# Minibinder variants against endolysin

Target, endolysin: MSKTTSNAGLNLIKGFEGKRLNAYDDGVGVWTIGFGTIKYPNGVRVKKGDTCTEQQAETYLKNDLTKFEVAINKLVKVPLTQNQFDALASFTYNLGETNLANSTLLKKLNKSDYQGAADQFLVWNKAGGKVMKGLVRRREAERALFLKK

Starting minibinder: MIIKRVRIGRHWYIVIAYLDEDGKPKAYLKDVNEDEFVEVSDFVYVDEDGLWYIKDGNSYEKL

Predicted complex (target, then binder):
């Protein structure tokens, strides 16, 4: 049966993504709200002036995760614990399904090299060509969750 | 000088970007959850219209 993100994964994502209850322009004309939502569950795009509650932001996050969850369930060909799935959900939400699909992480995981896959989280730590402390912390937290029994 | 919040991938940063006295681009990123700026000057460019871009992996993000 396909997995979905548990509260452990949701809390991890929320902790790193930051929360905005008023819509904001992401710098390139894409209006964003909540934990990074650009399109509401009904398919309407976020627009200038939109607001939401904290509960709505979480509902939007759960909806936004659906496509990443589908991607993980499709791409991973080996058994996952819930903790491993949640770690991958946080990783894929942050970096996108294409990066997961092409990653050494996924290649190692699909060879049942779970420890090697766990260590591959740590290599995804750059923005603007430079190591960023926030990404280092996130990858470490995701690896820790992935390895948690 | 550009000072604004930008999203690279799905994560937020504050960017400071400007041309120095020699006309060379300078840029710094700070994770919104961190206190320190990291210099990324080698990974930015300014196009012919004065618009700024930053490299993120194999693509560029407009600042």
């Amino acid at each position: 049966m396909s997995k979905t993100t548990s509260n452990a994964g949701l809390n991890l994502i929320k902790g790193f993504e930051g929360k905005r209850l008023n819509a904001y322009d992401d710098g390139v004309g894409v209006w964003t709200i909540g934990f990074g939502t650009i399109k509401y569950p009904n398919g309407v795009r976020v627009k200038k002036g939109d607001t939401c509650t904290e509960q709505q932001a979480e509902t939007y996050l759960k909806n936004d995760l659906t496509k990443f969850e589908v991607a993980i369930n499709k791409l991973v060909k080996v058994p996952l614990t819930q903790n491993q799935f949640d770690a991958l959900a946080s990783f894929t939400y942050n970096l996108g399904e294409t990066n997961l699909a092409n990653s050494t992480l996924l290649k190692k995981l699909n060879k049942s090299d779970y420890q090697g896959a766990a260590d591959q989280f740590l290599v995804w730590n750059k923005a603007g060509g430079k190591v960023m402390k926030g990404l280092v912390r996130r990858r470490e937290a995701e690896r820790a969750l992935f390895l948690k029994k | 000088m550009i000072i604004k919040r930008v999203r690279i991938g799905r994560h937020w940063y504050i960017v400071i970007a400007y041309l120095d006295e020699d006309g060379k681009p300078k840029a710094y990123l700070k994770d919104v959850n961190e206190d320190e700026f990291v210099e990324v000057s080698d990974f930015v460019y300014v196009d012919e219209d004065g618009l700024w871009y930053i490299k993120d992996g194999n693509s560029y993000e407009k600042l």

All structures and binding outcomes described here were computed, not measured.

Variant 1. Glutamate in place of Val6 in the binder was expected to lower affinity for the target. The substitution put a charge on the first strand, where valine is generally the better strand former. Neither this variant nor the starting design had a reliable docked pose, so contacts could not explain the result. The starting design remained the current lead.

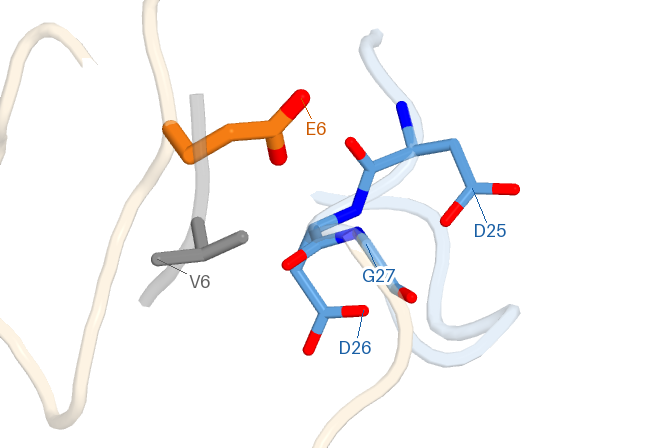
Glutamate in place of binder Val6 near target Asp25, Asp26 and Gly27, with the old side chain gray, the new one orange and target residues blue. These views use one predicted model apiece and draw its polar contacts as dashes; a bond that most other predictions lack is treated as absent in the text.

Variant 2. Serine in place of Val38, in a binder loop, was computed to be negative for binding against the current lead. A small hydroxyl replaced a branched hydrophobic group, but there was again no trustworthy pose in which to read the effect. Val38 was kept.

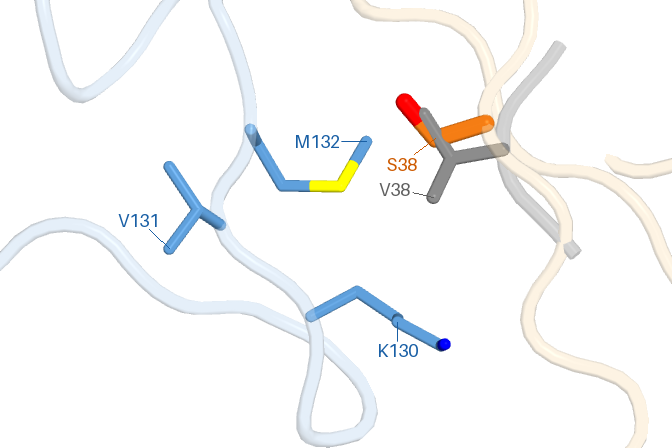
Serine in place of binder Val38, with target Lys130, Val131 and Met132.

Variant 3. Arginine in place of both Trp12 and Gly57 seemed, in the prediction, to favor binding. A defined pose appeared. Binder Arg12, on the second strand, formed a salt bridge with target Glu17, hydrogen bonded to Tyr24 and lay against Tyr24 and Asp26. Binder Arg57, in a loop, rested on target Trp124. Arginine plausibly suited both sites, as it can pair with acids and lie flat on aromatic rings, though the two contributions could not be separated. This variant became the current lead.

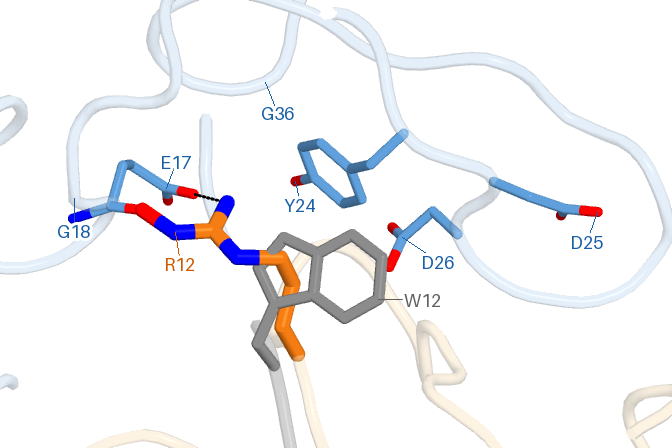
Arginine in place of binder Trp12, with target Glu17, Tyr24, Asp26 and their neighbors.

Variant 4. Asparagine in place of Phe43, with leucine in place of Ile54, was expected to raise affinity. Binder Phe43 had lain along the target's Gly128 to Lys130 loop, whereas Asn43 touched Gly128 and hydrogen bonded to its backbone. Leu54, on the fifth strand, met Gly128 as isoleucine had. Binder Asp56 also gained a hydrogen bond to that backbone and binder Glu36 reached target Lys133, while the salt bridge from binder Arg12 dropped out. Glycine leaves its backbone accessible, which may have favored polar partners. Both substitutions were carried forward.

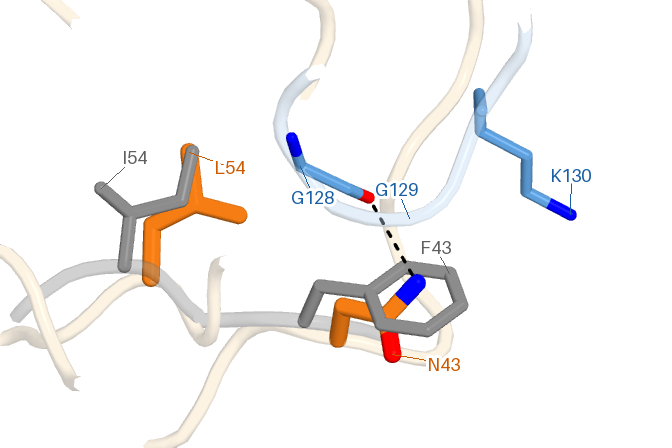
Asparagine in place of binder Phe43 and leucine in place of Ile54, with target Gly128, Gly129 and Lys130.

Variant 5. Phenylalanine in place of Tyr13, on the binder's second strand, came out positive for computed binding. Both rings sat against target Ala127 and Met132, so removing the hydroxyl may have made a better match to this nonpolar patch. Binder Arg7 also gained a hydrogen bond to target Thr32. This became the current lead, in whose model the salt bridge between binder Arg12 and target Glu17 was present again.

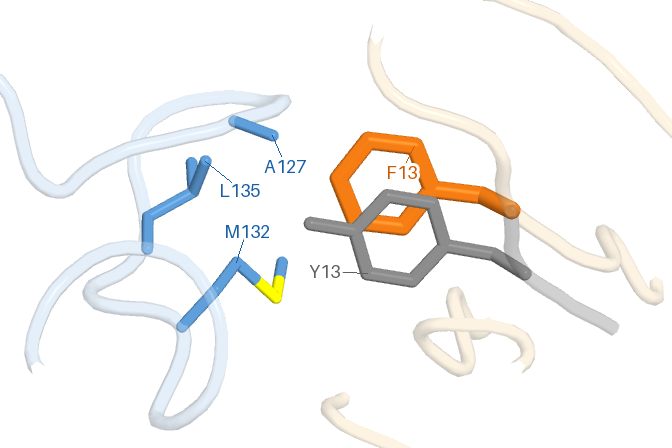
Phenylalanine in place of binder Tyr13, with target Ala127, Met132 and Leu135.

Variant 6. Glutamine in place of His11 appeared inconsequential for predicted binding. On the binder's second strand, it reproduced histidine's hydrogen bond to target Asn94 and its contact with Leu135, suggesting that either polar group could serve. The bond from binder Arg7 to target Thr32 was lost at no evident cost. The current lead was unchanged.

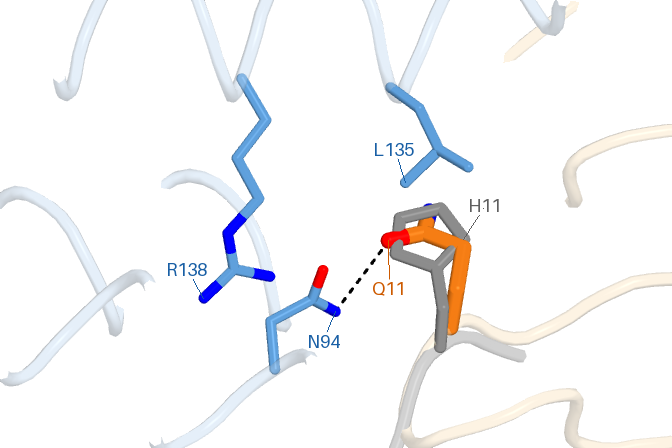
Glutamine in place of binder His11, with target Asn94, Leu135 and Arg138.

Variant 7. Histidine in place of the binder's Arg12 was expected to lower affinity. Arginine had made a salt bridge with target Glu17 and hydrogen bonds to that residue's backbone and to Tyr24. Histidine, shorter and mostly uncharged, only leaned on target Asp26, and binder Arg7 lost its bond to target Thr32. The site seemed to need arginine's reach and charge, and Arg12 stayed.

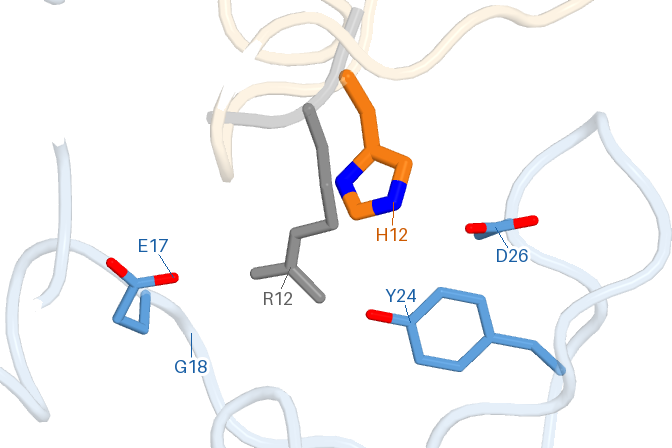
Histidine in place of binder Arg12, with target Glu17, Gly18, Tyr24 and Asp26.

Variant 8. Valine in place of Glu39, with methionine in place of Lys55, was computed to be strongly negative for binding. The model no longer settled on a pose. Binder Glu39, in a loop, had only grazed target Lys130, and Lys55, on the fifth strand, had only grazed target Gly128 and Gly129. Such faint contacts did not explain so large a drop. Neither substitution was kept.

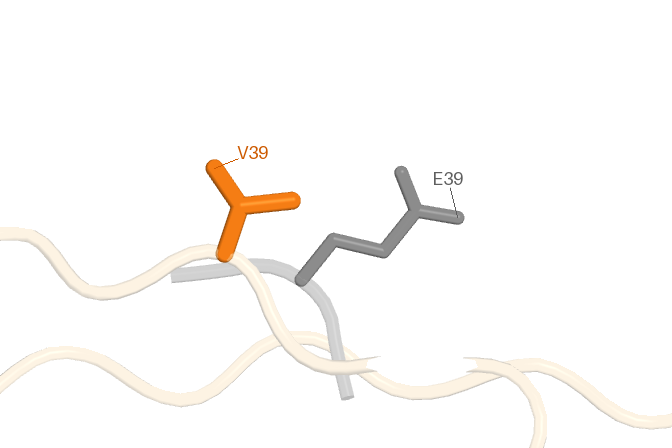
Valine in place of binder Glu39, laid onto the earlier design's pose, with no target residue close enough to draw.

Variant 9. Leucine in place of Arg12, with aspartate in place of Glu39, seemed unfavorable to modelled binding. Binder Leu12 held no lasting contact where arginine had bonded to target Glu17 and Tyr24, while Asp39 brushed target Lys130 as before. Binder Arg7 and His11 lost their hydrogen bonds, although binder Ile8 reached target Ala127 and binder Glu34 reached target Lys133. Losing arginine was the likelier cause, given variant 7, but it was not isolated here. The pair was dropped.

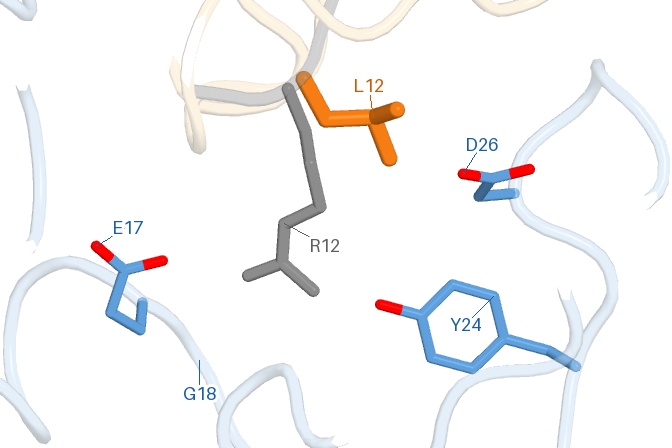
Leucine in place of binder Arg12, with target Glu17, Gly18, Tyr24 and Asp26.

Variant 10. Tyrosine in place of the binder's Lys55 was expected to leave affinity about intact. Like lysine, it just skimmed target Gly128 and Gly129. This peripheral position evidently did not require a positive charge, and the ring found nothing more to engage. The current lead kept Lys55.

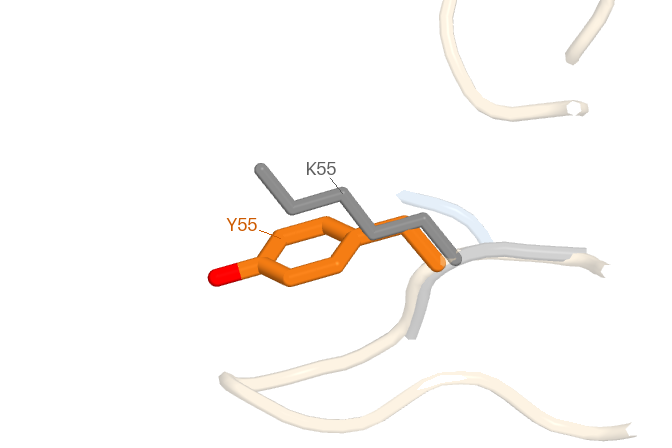
Tyrosine in place of binder Lys55, with no target residue close enough to draw.

Variant 11. Asparagine in place of Asp31, with tyrosine in place of Glu34, was sharply negative for computed binding. No dependable pose remained. Binder Glu34, in a loop, had lain on target Gly134 and formed a salt bridge with Arg137, while Asp31, on the third strand, had lightly touched target Gly134 and Leu135. Removing both acids beside a positively charged target helix may have been the cause, with the share of each unknown. Both acids were retained.

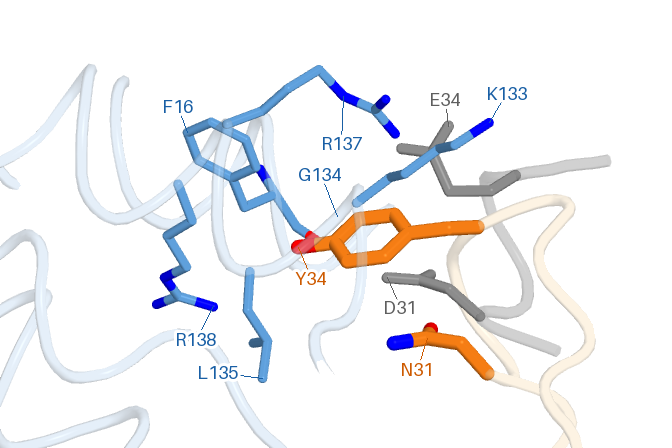
Tyrosine in place of binder Glu34 and asparagine in place of Asp31, with target Lys133, Gly134, Leu135, Arg137 and Arg138.

Variant 12. Glutamate in place of Arg12, with glutamine in place of Glu36, appeared highly unfavorable to predicted binding. The pose became uncertain. The first substitution reversed the charge that had faced target Glu17, probably turning attraction into repulsion. The second neutralized the binder loop residue that had formed a salt bridge with target Lys133. Either could have contributed, and neither was carried forward.

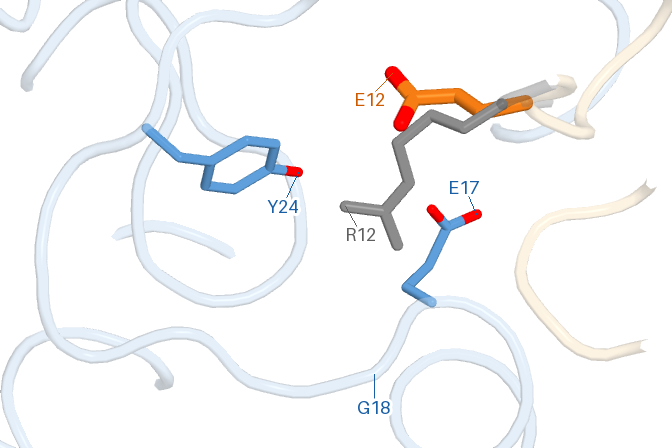
Glutamate in place of binder Arg12, laid onto the earlier design's pose, with target Glu17, Gly18 and Tyr24.

Variant 13. Tyrosine in place of Arg10, with tryptophan in place of Leu29, was expected to lower affinity greatly. The binder could no longer be placed reliably. Its loop residue Arg10 had hydrogen bonded to target Tyr93 and to the backbones of Gly36 and Asn94, and had nestled against Tyr93 and Asn94. Binder Leu29, on the third strand, had covered target Ala127 and Met132. Tyrosine may have failed to replace arginine's side-chain bonds, or tryptophan may have crowded the patch. The current lead stood.

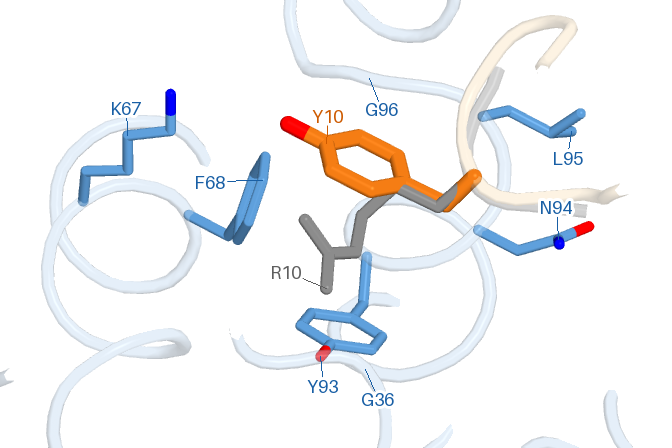
Tyrosine in place of binder Arg10, with target Gly36, Tyr93, Asn94 and nearby residues.

Variant 14. Tyrosine in place of the binder's Glu36 was computed to be negative for binding. It still lay against target Lys133, but exchanged the salt bridge for a hydrogen bond to the lysine's backbone. Binder Ile8 gained contact with target Ala127. These additions apparently did not make up for the lost charge pair, and Glu36 was kept.

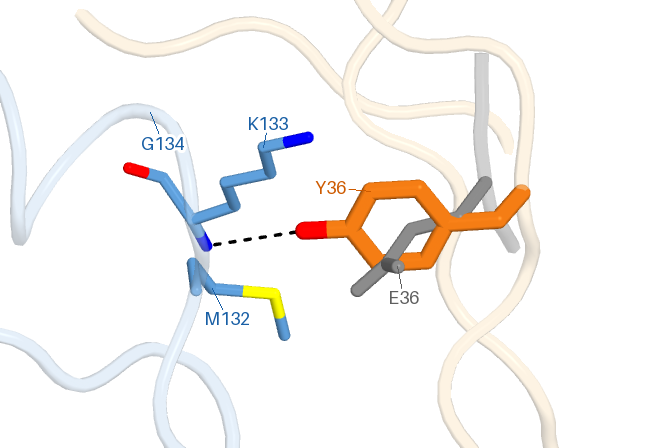
Tyrosine in place of binder Glu36, with target Met132, Lys133 and Gly134.

Variant 15. Aspartate in place of the binder's His11 seemed favorable to modelled binding. It kept the hydrogen bond to target Asn94 and gave up contact with Leu135. Binder Ile8 met target Ala127, while binder Arg7 lost its bond to target Thr32 and binder Arg10 its backbone bond to target Asn94. The contacts did not clearly explain the gain. A small acid may have suited the nearby target Arg138, although no salt bridge was seen. This variant became the current lead.

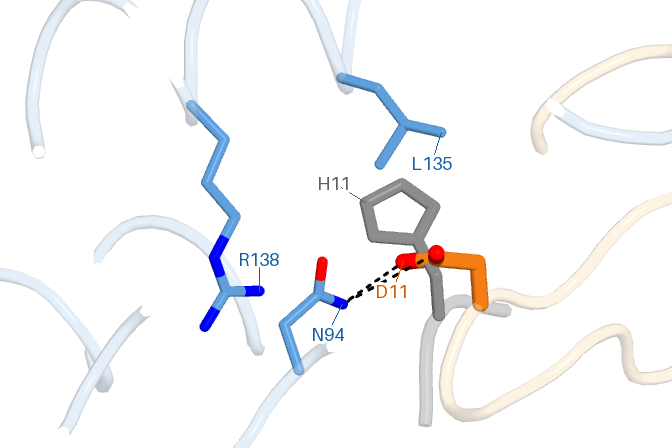
Aspartate in place of binder His11, with target Asn94, Leu135 and Arg138.

Variant 16. Aspartate in place of Glu36, with isoleucine in place of Glu39, was expected to reduce affinity substantially. Binder Asp36 preserved the packing and salt bridge with target Lys133, and Ile39 still grazed target Lys130. The only contact lost was between binder Val40 and target Gly128, which hardly accounted for the size of the drop. Neither substitution was adopted.

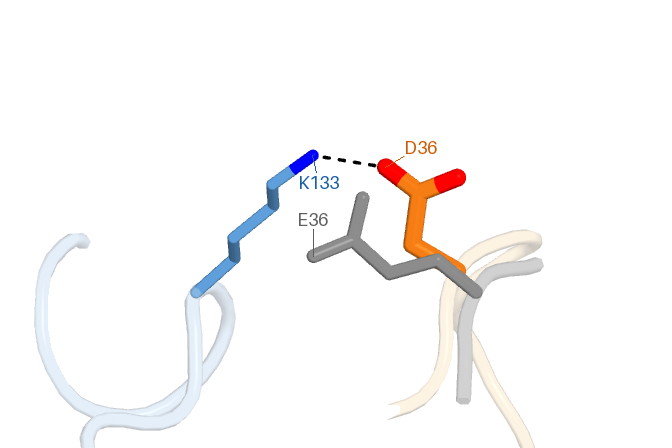
Aspartate in place of binder Glu36, with target Lys133.

Variant 17. Isoleucine in place of Glu61 was positive for computed binding. Neither residue, on the binder's sixth strand, made a persistent contact with the target, so the interface offered no explanation. Isoleucine favors strands and may have steadied the binder's fold. The substitution entered the current lead.

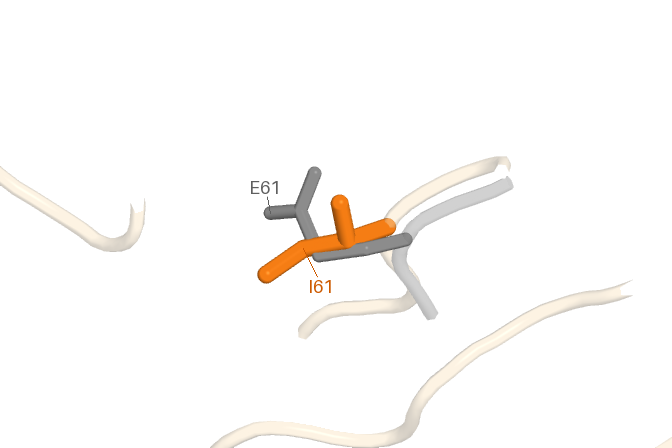
Isoleucine in place of binder Glu61, with no target residue close enough to draw.

Variant 18. Phenylalanine in place of the binder's Asp11 appeared very unfavorable to predicted binding. The ring pressed against target Asn94, Leu135 and Arg138 but could not hydrogen bond to Asn94, as histidine, glutamine and aspartate all had. A polar partner seemed to matter more here than extra surface contact. Asp11 stayed.

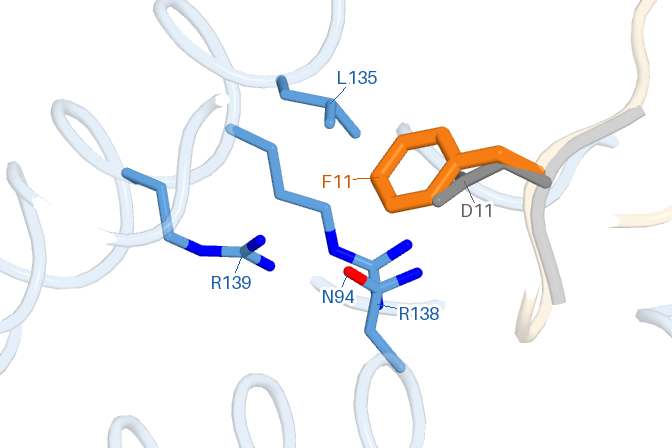
Phenylalanine in place of binder Asp11, with target Asn94, Leu135, Arg138 and Arg139.

Variant 19. Valine in place of Phe13, with serine in place of Asn43, was expected to lower affinity by a wide margin. Binder Val13 scarcely reached target Met132, where the ring had covered both Ala127 and Met132. Ser43 kept asparagine's contacts with target Gly128, but binder Leu54 lost its own. Binder Arg10 regained its backbone bond to target Asn94, and binder Asp11 touched target Leu135. The uncovered nonpolar patch was the more plausible cause, though it was not tested alone. The pair was not kept.

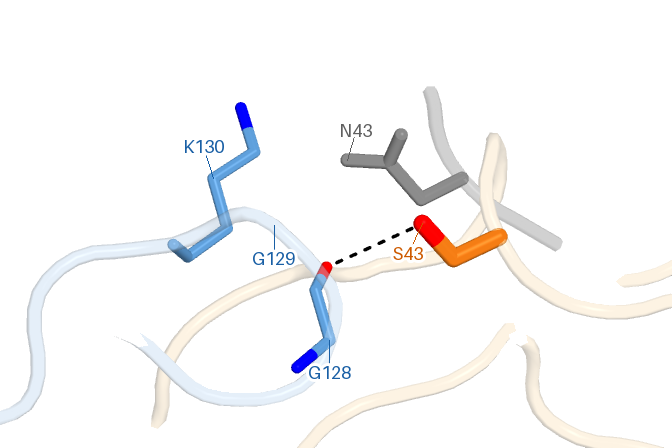
Serine in place of binder Asn43, with target Gly128, Gly129 and Lys130.

The best design overall was variant 17, which had a confidently modelled interface and was predicted to bind far better than the start. It carried the new residues Asp11, Arg12, Phe13, Asn43, Leu54, Arg57 and Ile61.

Final minibinder: MIIKRVRIGRDRFIVIAYLDEDGKPKAYLKDVNEDEFVEVSDNVYVDEDGLWYLKDRNSYIKL

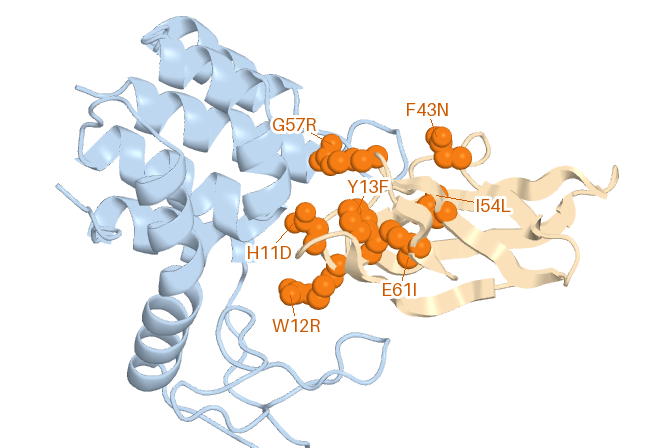
The whole final complex, with the target pale blue, the binder pale orange and side chains that differ from the start as orange spheres.

The predictions favored long, basic side chains at binder positions 7, 10 and 12. In the final model, Arg7 paired with target Asp26 and bonded to Thr32, Arg10 bonded to target Tyr93 and the Gly36 backbone, and Arg12 bonded to target Tyr24 and the Glu17 backbone. Position 12 had the clearest support, although its salt bridge came and went between models. Position 11 called for a polar partner for target Asn94, with aspartate the best of those tried.

Along the target's loop from Trp124 to Met132, the models favored nonpolar cover, with binder Phe13 on Ala127 and Met132 and support from binder Ile8, Leu29, Val38 and Val40. Binder Asn43 and Asp56 bonded to the backbone of target Gly128, with binder Leu54 alongside, and binder Arg57 lay on target Trp124. The adjoining target helix was matched by acids, with binder Glu36 at Lys133 and binder Glu34 at Arg137.

The predictions argued against shortening binder Arg12 or removing its charge, against a nonpolar ring at position 11, and against trading Glu36 for a neutral aromatic. Shrinking Phe13, placing bulky rings at positions 10 and 29, and replacing the acids at 31, 34 or 39 also looked risky, but those substitutions were only tried in pairs.